Fitting a nanobody to a helical surface of spectrin

A helical surface that mixes greasy and charged side chains poses an awkward chemical problem: a binder must cover the hydrocarbon without stranding charges away from water. The site considered here, on the spectrin beta chain from Rhabditida, placed Leu105 and Ile106 among Arg88, Glu102, Lys103 and Arg112 is such a surface.

The target sequence was: MMRRWEDRWEYLQLTRSMRLGDTSDLFRFMIMVRDLLLWMNEVKREMTSQERPKDVSGVELLMNNHQSLKAEIDAREENFNACISLGRDLLNRKHYASSEIEKKLIKLTTERAEMMRRWEDRWEYLQLSEFLIIRNFERTTSQLTEWQ

The starting binder, a 125-residue nanobody, was: QVQLVESGGGLVQAGGSLRLACIASGRTSDIFIMAWFRQAPGKEREFVAAIGGSGDITYYGESVKGRFTISRDNAKNTVYLQMNRLKPEDTAVYFCAARGFTPGSVYRSSAYEFWGQGTQVTVSS

Residues are numbered sequentially along each chain, not by an antibody convention. Nothing was measured in a laboratory; every structure and outcome was computed. Each mutant was compared with the parent sequence, meaning the best design up to that point.

In the starting model, the binder's Phe32 and Ile33 in CDR1, with Ile57 and Tyr59 in CDR2, gathered around target Ile106. Binder Ser54 hydrogen-bonded to target Glu102, while CDR3 reached target Arg88, Thr109 and Arg112.

With Gly53Pro and Phe101Lys together, the binder was predicted to form a far less stable complex. Gly53 in CDR2 had grazed target Glu102, and Phe101 in CDR3 had rested on target Ile84, Arg88 and Leu105. The mutant could not be placed reliably. Proline may have strained the loop, or lysine may have brought positive charge too near target Arg88, but the two effects could not be separated.

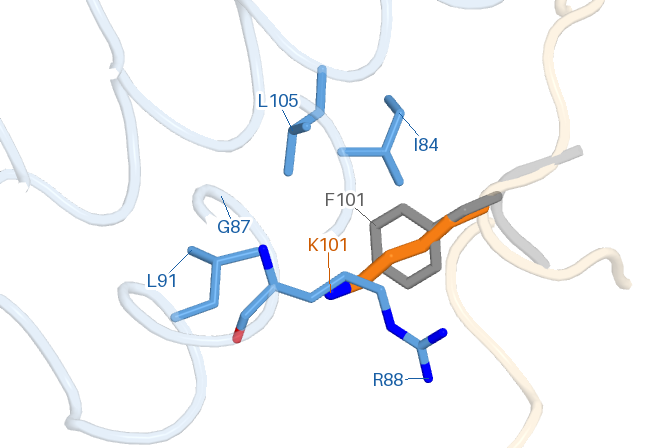
Phe101Lys overlaid on the parent's pose near target Ile84, Arg88, Leu91 and Leu105, with the old side chain gray, the new one orange and target residues blue. The close-ups each come from a single predicted structure, whose polar contacts are dashed; only those that persist from model to model count as bonds in the text.

Asp56Phe, in CDR2, sharply lowered the predicted affinity. The aspartate had only brushed target Ser99, and the mutant had no dependable pose. A large, rigid ring was perhaps hard to accommodate beside this small polar residue.

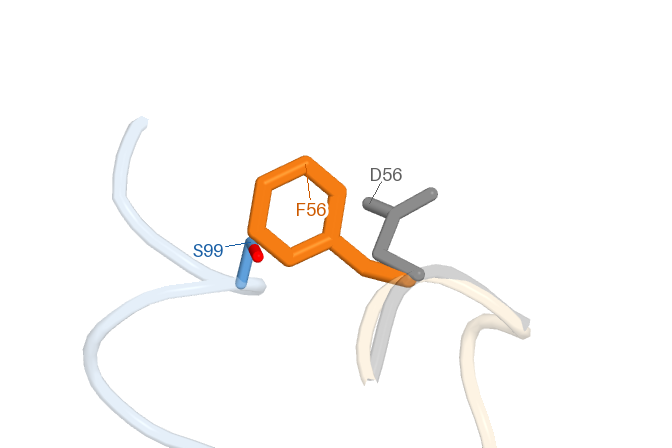
Asp56Phe overlaid on the parent's pose beside target Ser99.

For Gly52Ala, also in CDR2, the computed strength of binding grew. Glycine had made glancing contact with target Glu102, and alanine lightly touched target Ile106 as well. The methyl group may have filled a small gap or steadied the loop. This mutant became the parent sequence.

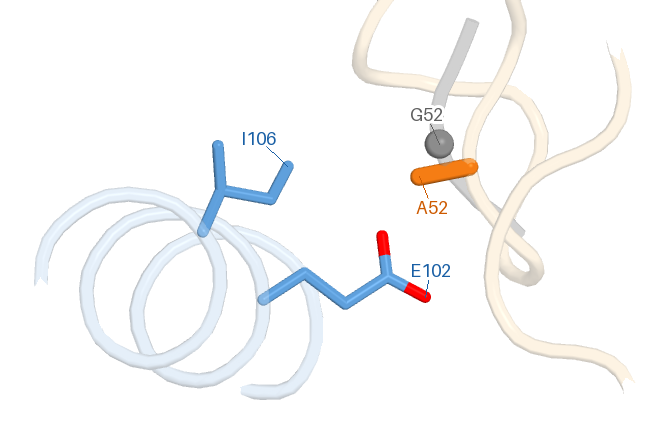
Gly52Ala with target Glu102 and Ile106.

With Ile57Tyr, the binder was expected to grip the target far worse. Isoleucine had lain against target Glu102, Lys103 and Ile106. Tyrosine kept the latter two contacts and hydrogen-bonded to the side chain and backbone of target Ser99, which also gained a bond from binder Asp56. However, binder Ile33 lost contact with target Ile106. The bulky ring may have disturbed packing that was worth more than the new hydrogen bonds.

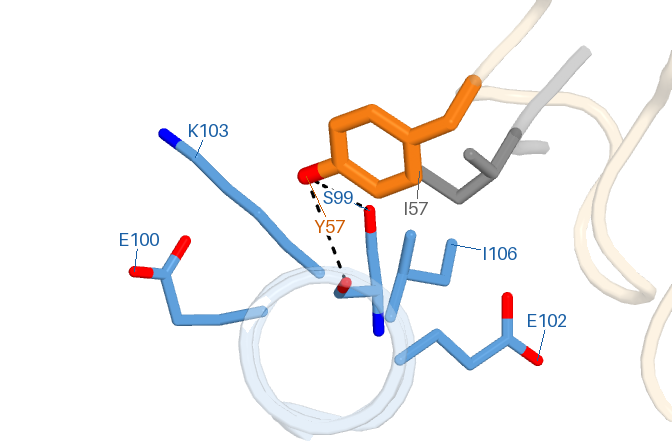
Ile57Tyr with target Ser99, Glu102, Lys103 and Ile106.

Modelled engagement of the target waned with Tyr59Trp. Both rings sat against target Ile106, but in the mutant binder Ile33 again lost its hold on that residue. The larger indole possibly crowded the cluster.

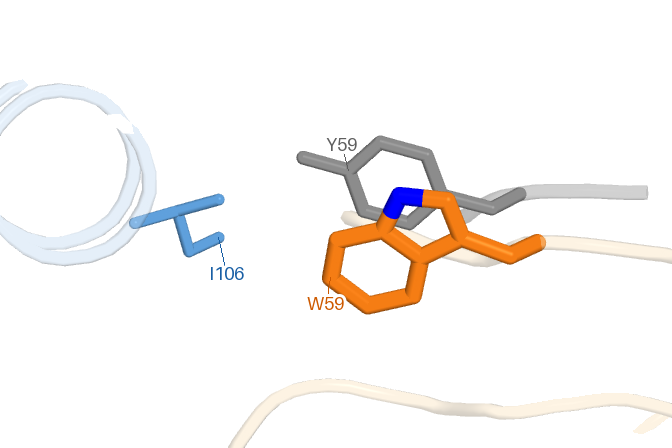
Tyr59Trp against target Ile106.

On acquiring Ser54His, the binder gave a much less stable predicted complex. Serine had hydrogen-bonded to target Glu102 through both its backbone and its hydroxyl, whereas the mutant found no convincing placement. A small hydroxyl suits a close approach to a carboxylate, and an imidazole probably could not reproduce that geometry.

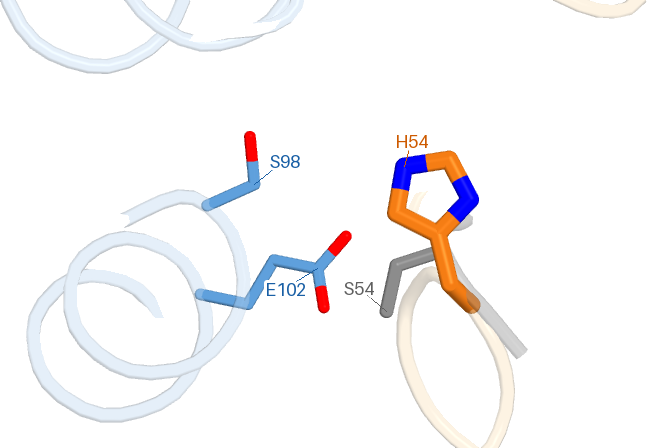
Ser54His with target Ser98 and Glu102.

Phe101Tyr and Pro103Ile, made together in CDR3, raised the predicted affinity. The ring at 101 kept target Arg88 and Leu105 and exchanged Ile84 for Leu91. Proline had touched target Arg112 and Ala113, and isoleucine added Thr109. CDR2 also gained contacts, with binder Ala52 settling against target Glu102, and binder Asp56 and Ile57 meeting target Ser99. Tyrosine suits a partly polar patch and isoleucine offers more hydrocarbon, but neither could be credited alone. Both entered the parent sequence.

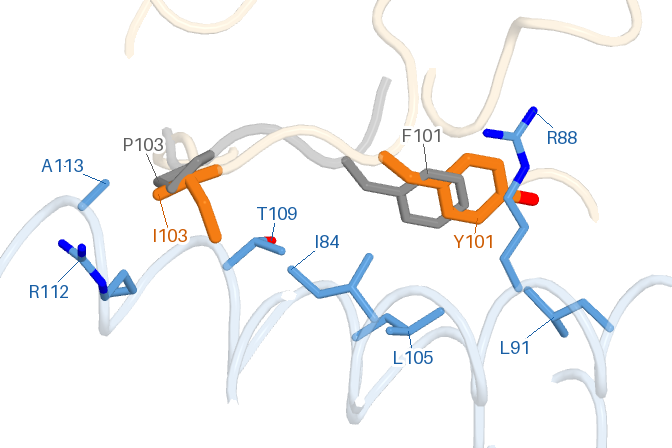
Phe101Tyr and Pro103Ile with target Arg88, Leu91, Leu105, Thr109, Arg112 and Ala113.

For Val106Ile, in CDR3, the computed strength of binding stayed about level. Either residue packed against the target's own Ile106 and bonded through its backbone to target Thr110. The extra carbon apparently added little, and valine was retained.

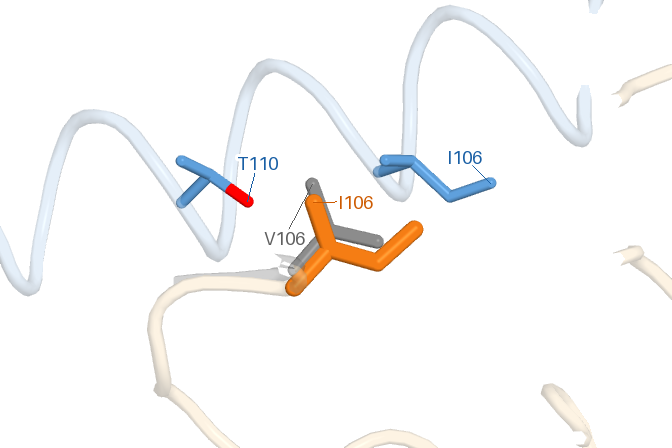
Binder Val106Ile with target Ile106 and Thr110.

With Tyr101Asp, the modelled grip was far worse. Tyrosine had covered target Arg88, Leu91 and Leu105, and the mutant had no trustworthy pose. Although aspartate could in principle pair with the arginine, it is short and charged, and so was probably a poor partner for the two leucines.

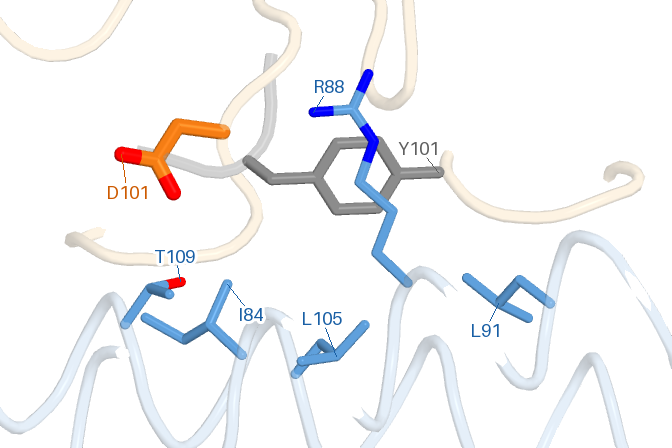
Tyr101Asp overlaid on the parent's pose near target Arg88, Leu91 and Leu105.

Predicted engagement persisted essentially unchanged with Asp56Leu. A hydrogen bond to target Ser99 gave way to packing against the same residue. The earlier failure of phenylalanine therefore seemed more a matter of size or shape than of lost charge. The parent kept aspartate.

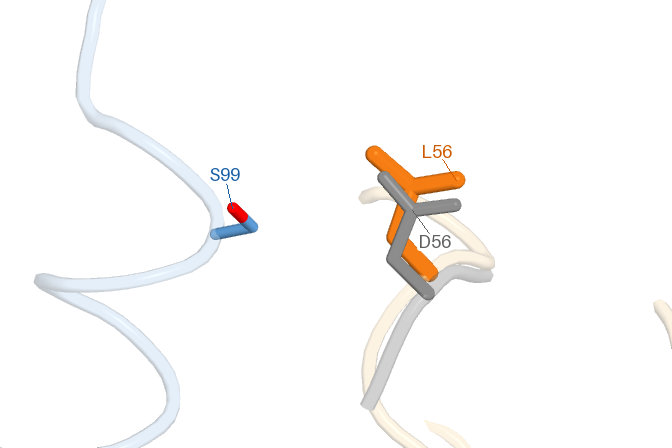
Asp56Leu beside target Ser99.

The complex was computed to be less stable when the binder carried Tyr59Phe. The ring still met target Ile106, and binder Arg108 no longer lay near the like charge of target Arg117, which should if anything have helped. The contacts thus did not explain the loss, though tyrosine had now outperformed both other aromatics tried here.

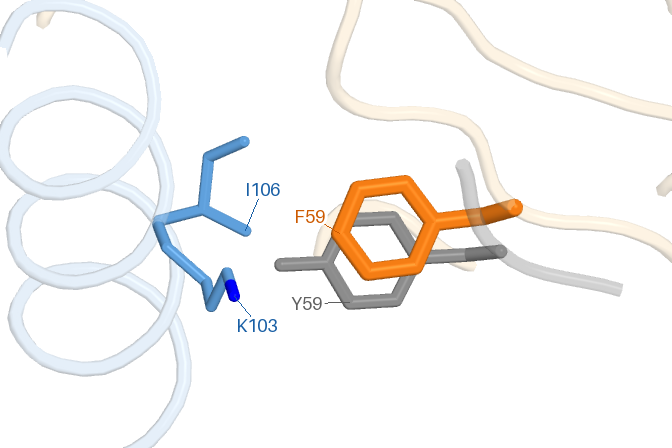
Tyr59Phe with target Lys103 and Ile106.

Gly104Thr cut the predicted affinity steeply. This CDR3 glycine had formed a backbone-to-backbone hydrogen bond with target Thr109, and the mutant could not be positioned with confidence. So close an approach probably left no room for a branched side chain, or required a conformation that glycine adopts more easily.

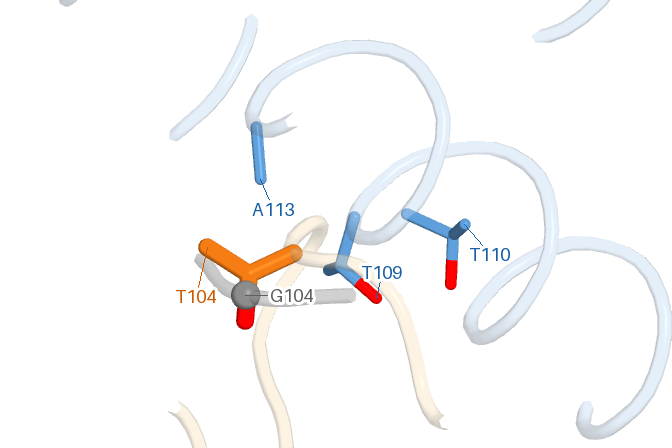
Gly104Thr overlaid on the parent's pose near target Thr109, Thr110 and Ala113.

For Arg99Ile with Thr102Asn, both in CDR3, the modelled strength of binding held roughly steady. Both original residues had skimmed target Thr109. Isoleucine made no lasting contact, while asparagine brushed target Thr109 and Arg112. Elsewhere, gains such as a backbone bond from binder Ser29 to target Arg88 may have offset losses such as the packing of binder Phe32 on target Leu105. Neither substitution was kept.

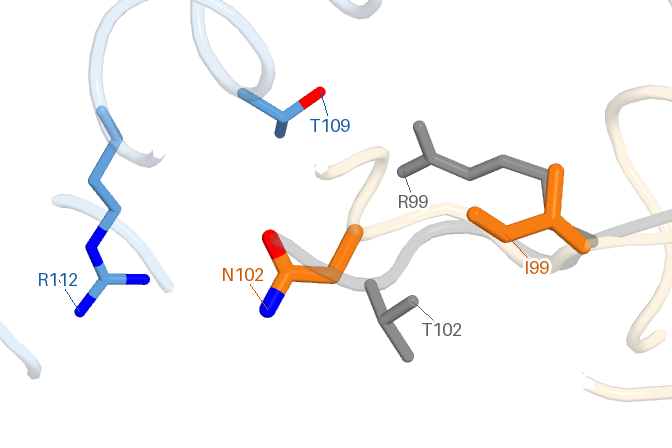
Arg99Ile and Thr102Asn with target Thr109 and Arg112.

With Ile33His and Ser54Thr, the binder was predicted to hold the target far less well. The parent had used Ile33 to cover target Ile106 and Ser54 to bond to target Glu102, and no reliable pose emerged for the mutant. Histidine brought polarity into a greasy cluster, while threonine added a methyl beside closely spaced hydrogen bonds. Either or both could have been responsible.

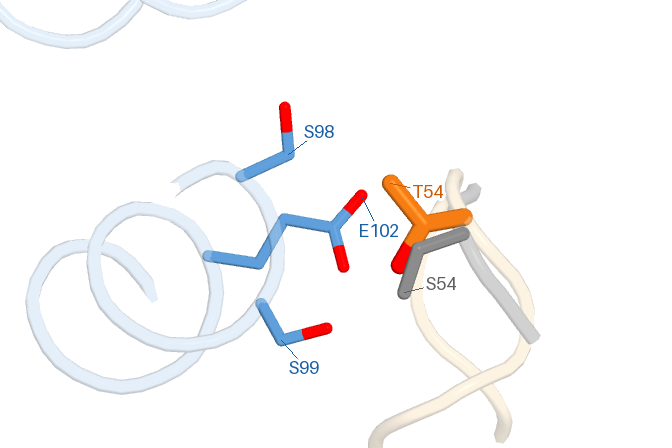
Ser54Thr overlaid on the parent's pose near target Ser98, Ser99 and Glu102.

Computed engagement intensified with Ile57Val. Valine packed against target Ser99 and Lys103 just as isoleucine had in the parent, and binder Asp56 lost its hydrogen bond to target Ser99. These contacts did not account for the gain, but together with the tyrosine result it suggested that this position preferred a compact side chain. The substitution was kept.

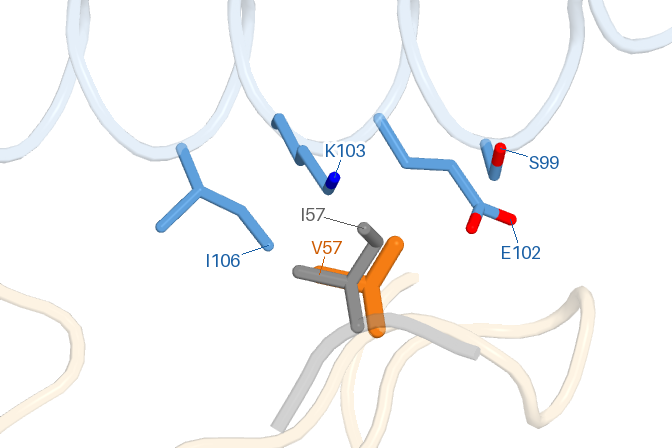
Ile57Val with target Ser99, Glu102, Lys103 and Ile106.

The best design thus combined Gly52Ala, Ile57Val, Phe101Tyr and Pro103Ile, and was predicted to bind far better than the starting nanobody. Its confidently modelled interface also included a salt bridge from binder Asp30 to target Arg88 and a backbone bond from binder Gly53 to target Glu102, although binder Arg108 remained close to target Arg117.

Its sequence was: QVQLVESGGGLVQAGGSLRLACIASGRTSDIFIMAWFRQAPGKEREFVAAIAGSGDVTYYGESVKGRFTISRDNAKNTVYLQMNRLKPEDTAVYFCAARGYTIGSVYRSSAYEFWGQGTQVTVSS

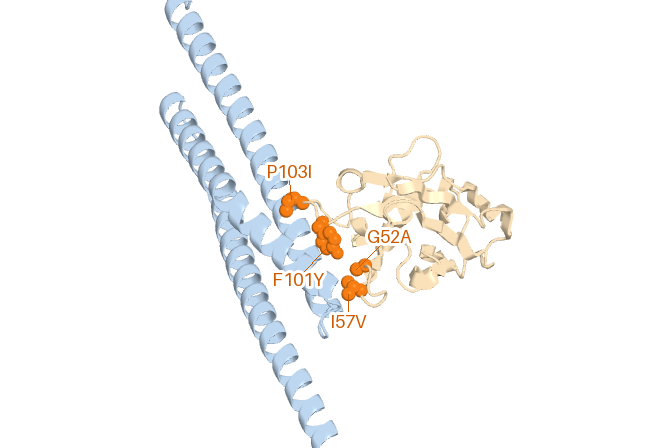
The final complex, with the target pale blue, the binder pale orange and the side chains that differ from the start shown as orange spheres.

Taken together, the predictions favored a binder that surrounded target Ile106 with the hydrophobic side chains of Phe32, Ile33, Tyr59 and Val106, with tyrosine preferred at 59 and isoleucine equally acceptable at 106. Target Glu102 was best served by small CDR2 residues, namely Ala52, Gly53 and the hydrogen-bonding Ser54, while a compact Val57 lay against target Ser99 and Lys103. In CDR3, the favored arrangement put an aromatic ring at 101 over target Arg88, Leu91 and Leu105, paired with an aliphatic residue at 103 against target Thr109, Arg112 and Ala113, and kept glycine at 104 for its backbone bond. The predictions argued against bulky rings at binder positions 54, 56 and 57, charge at 101 and a branched side chain at 104, and against adding hydrogen bonds at the expense of packing around target Ile106.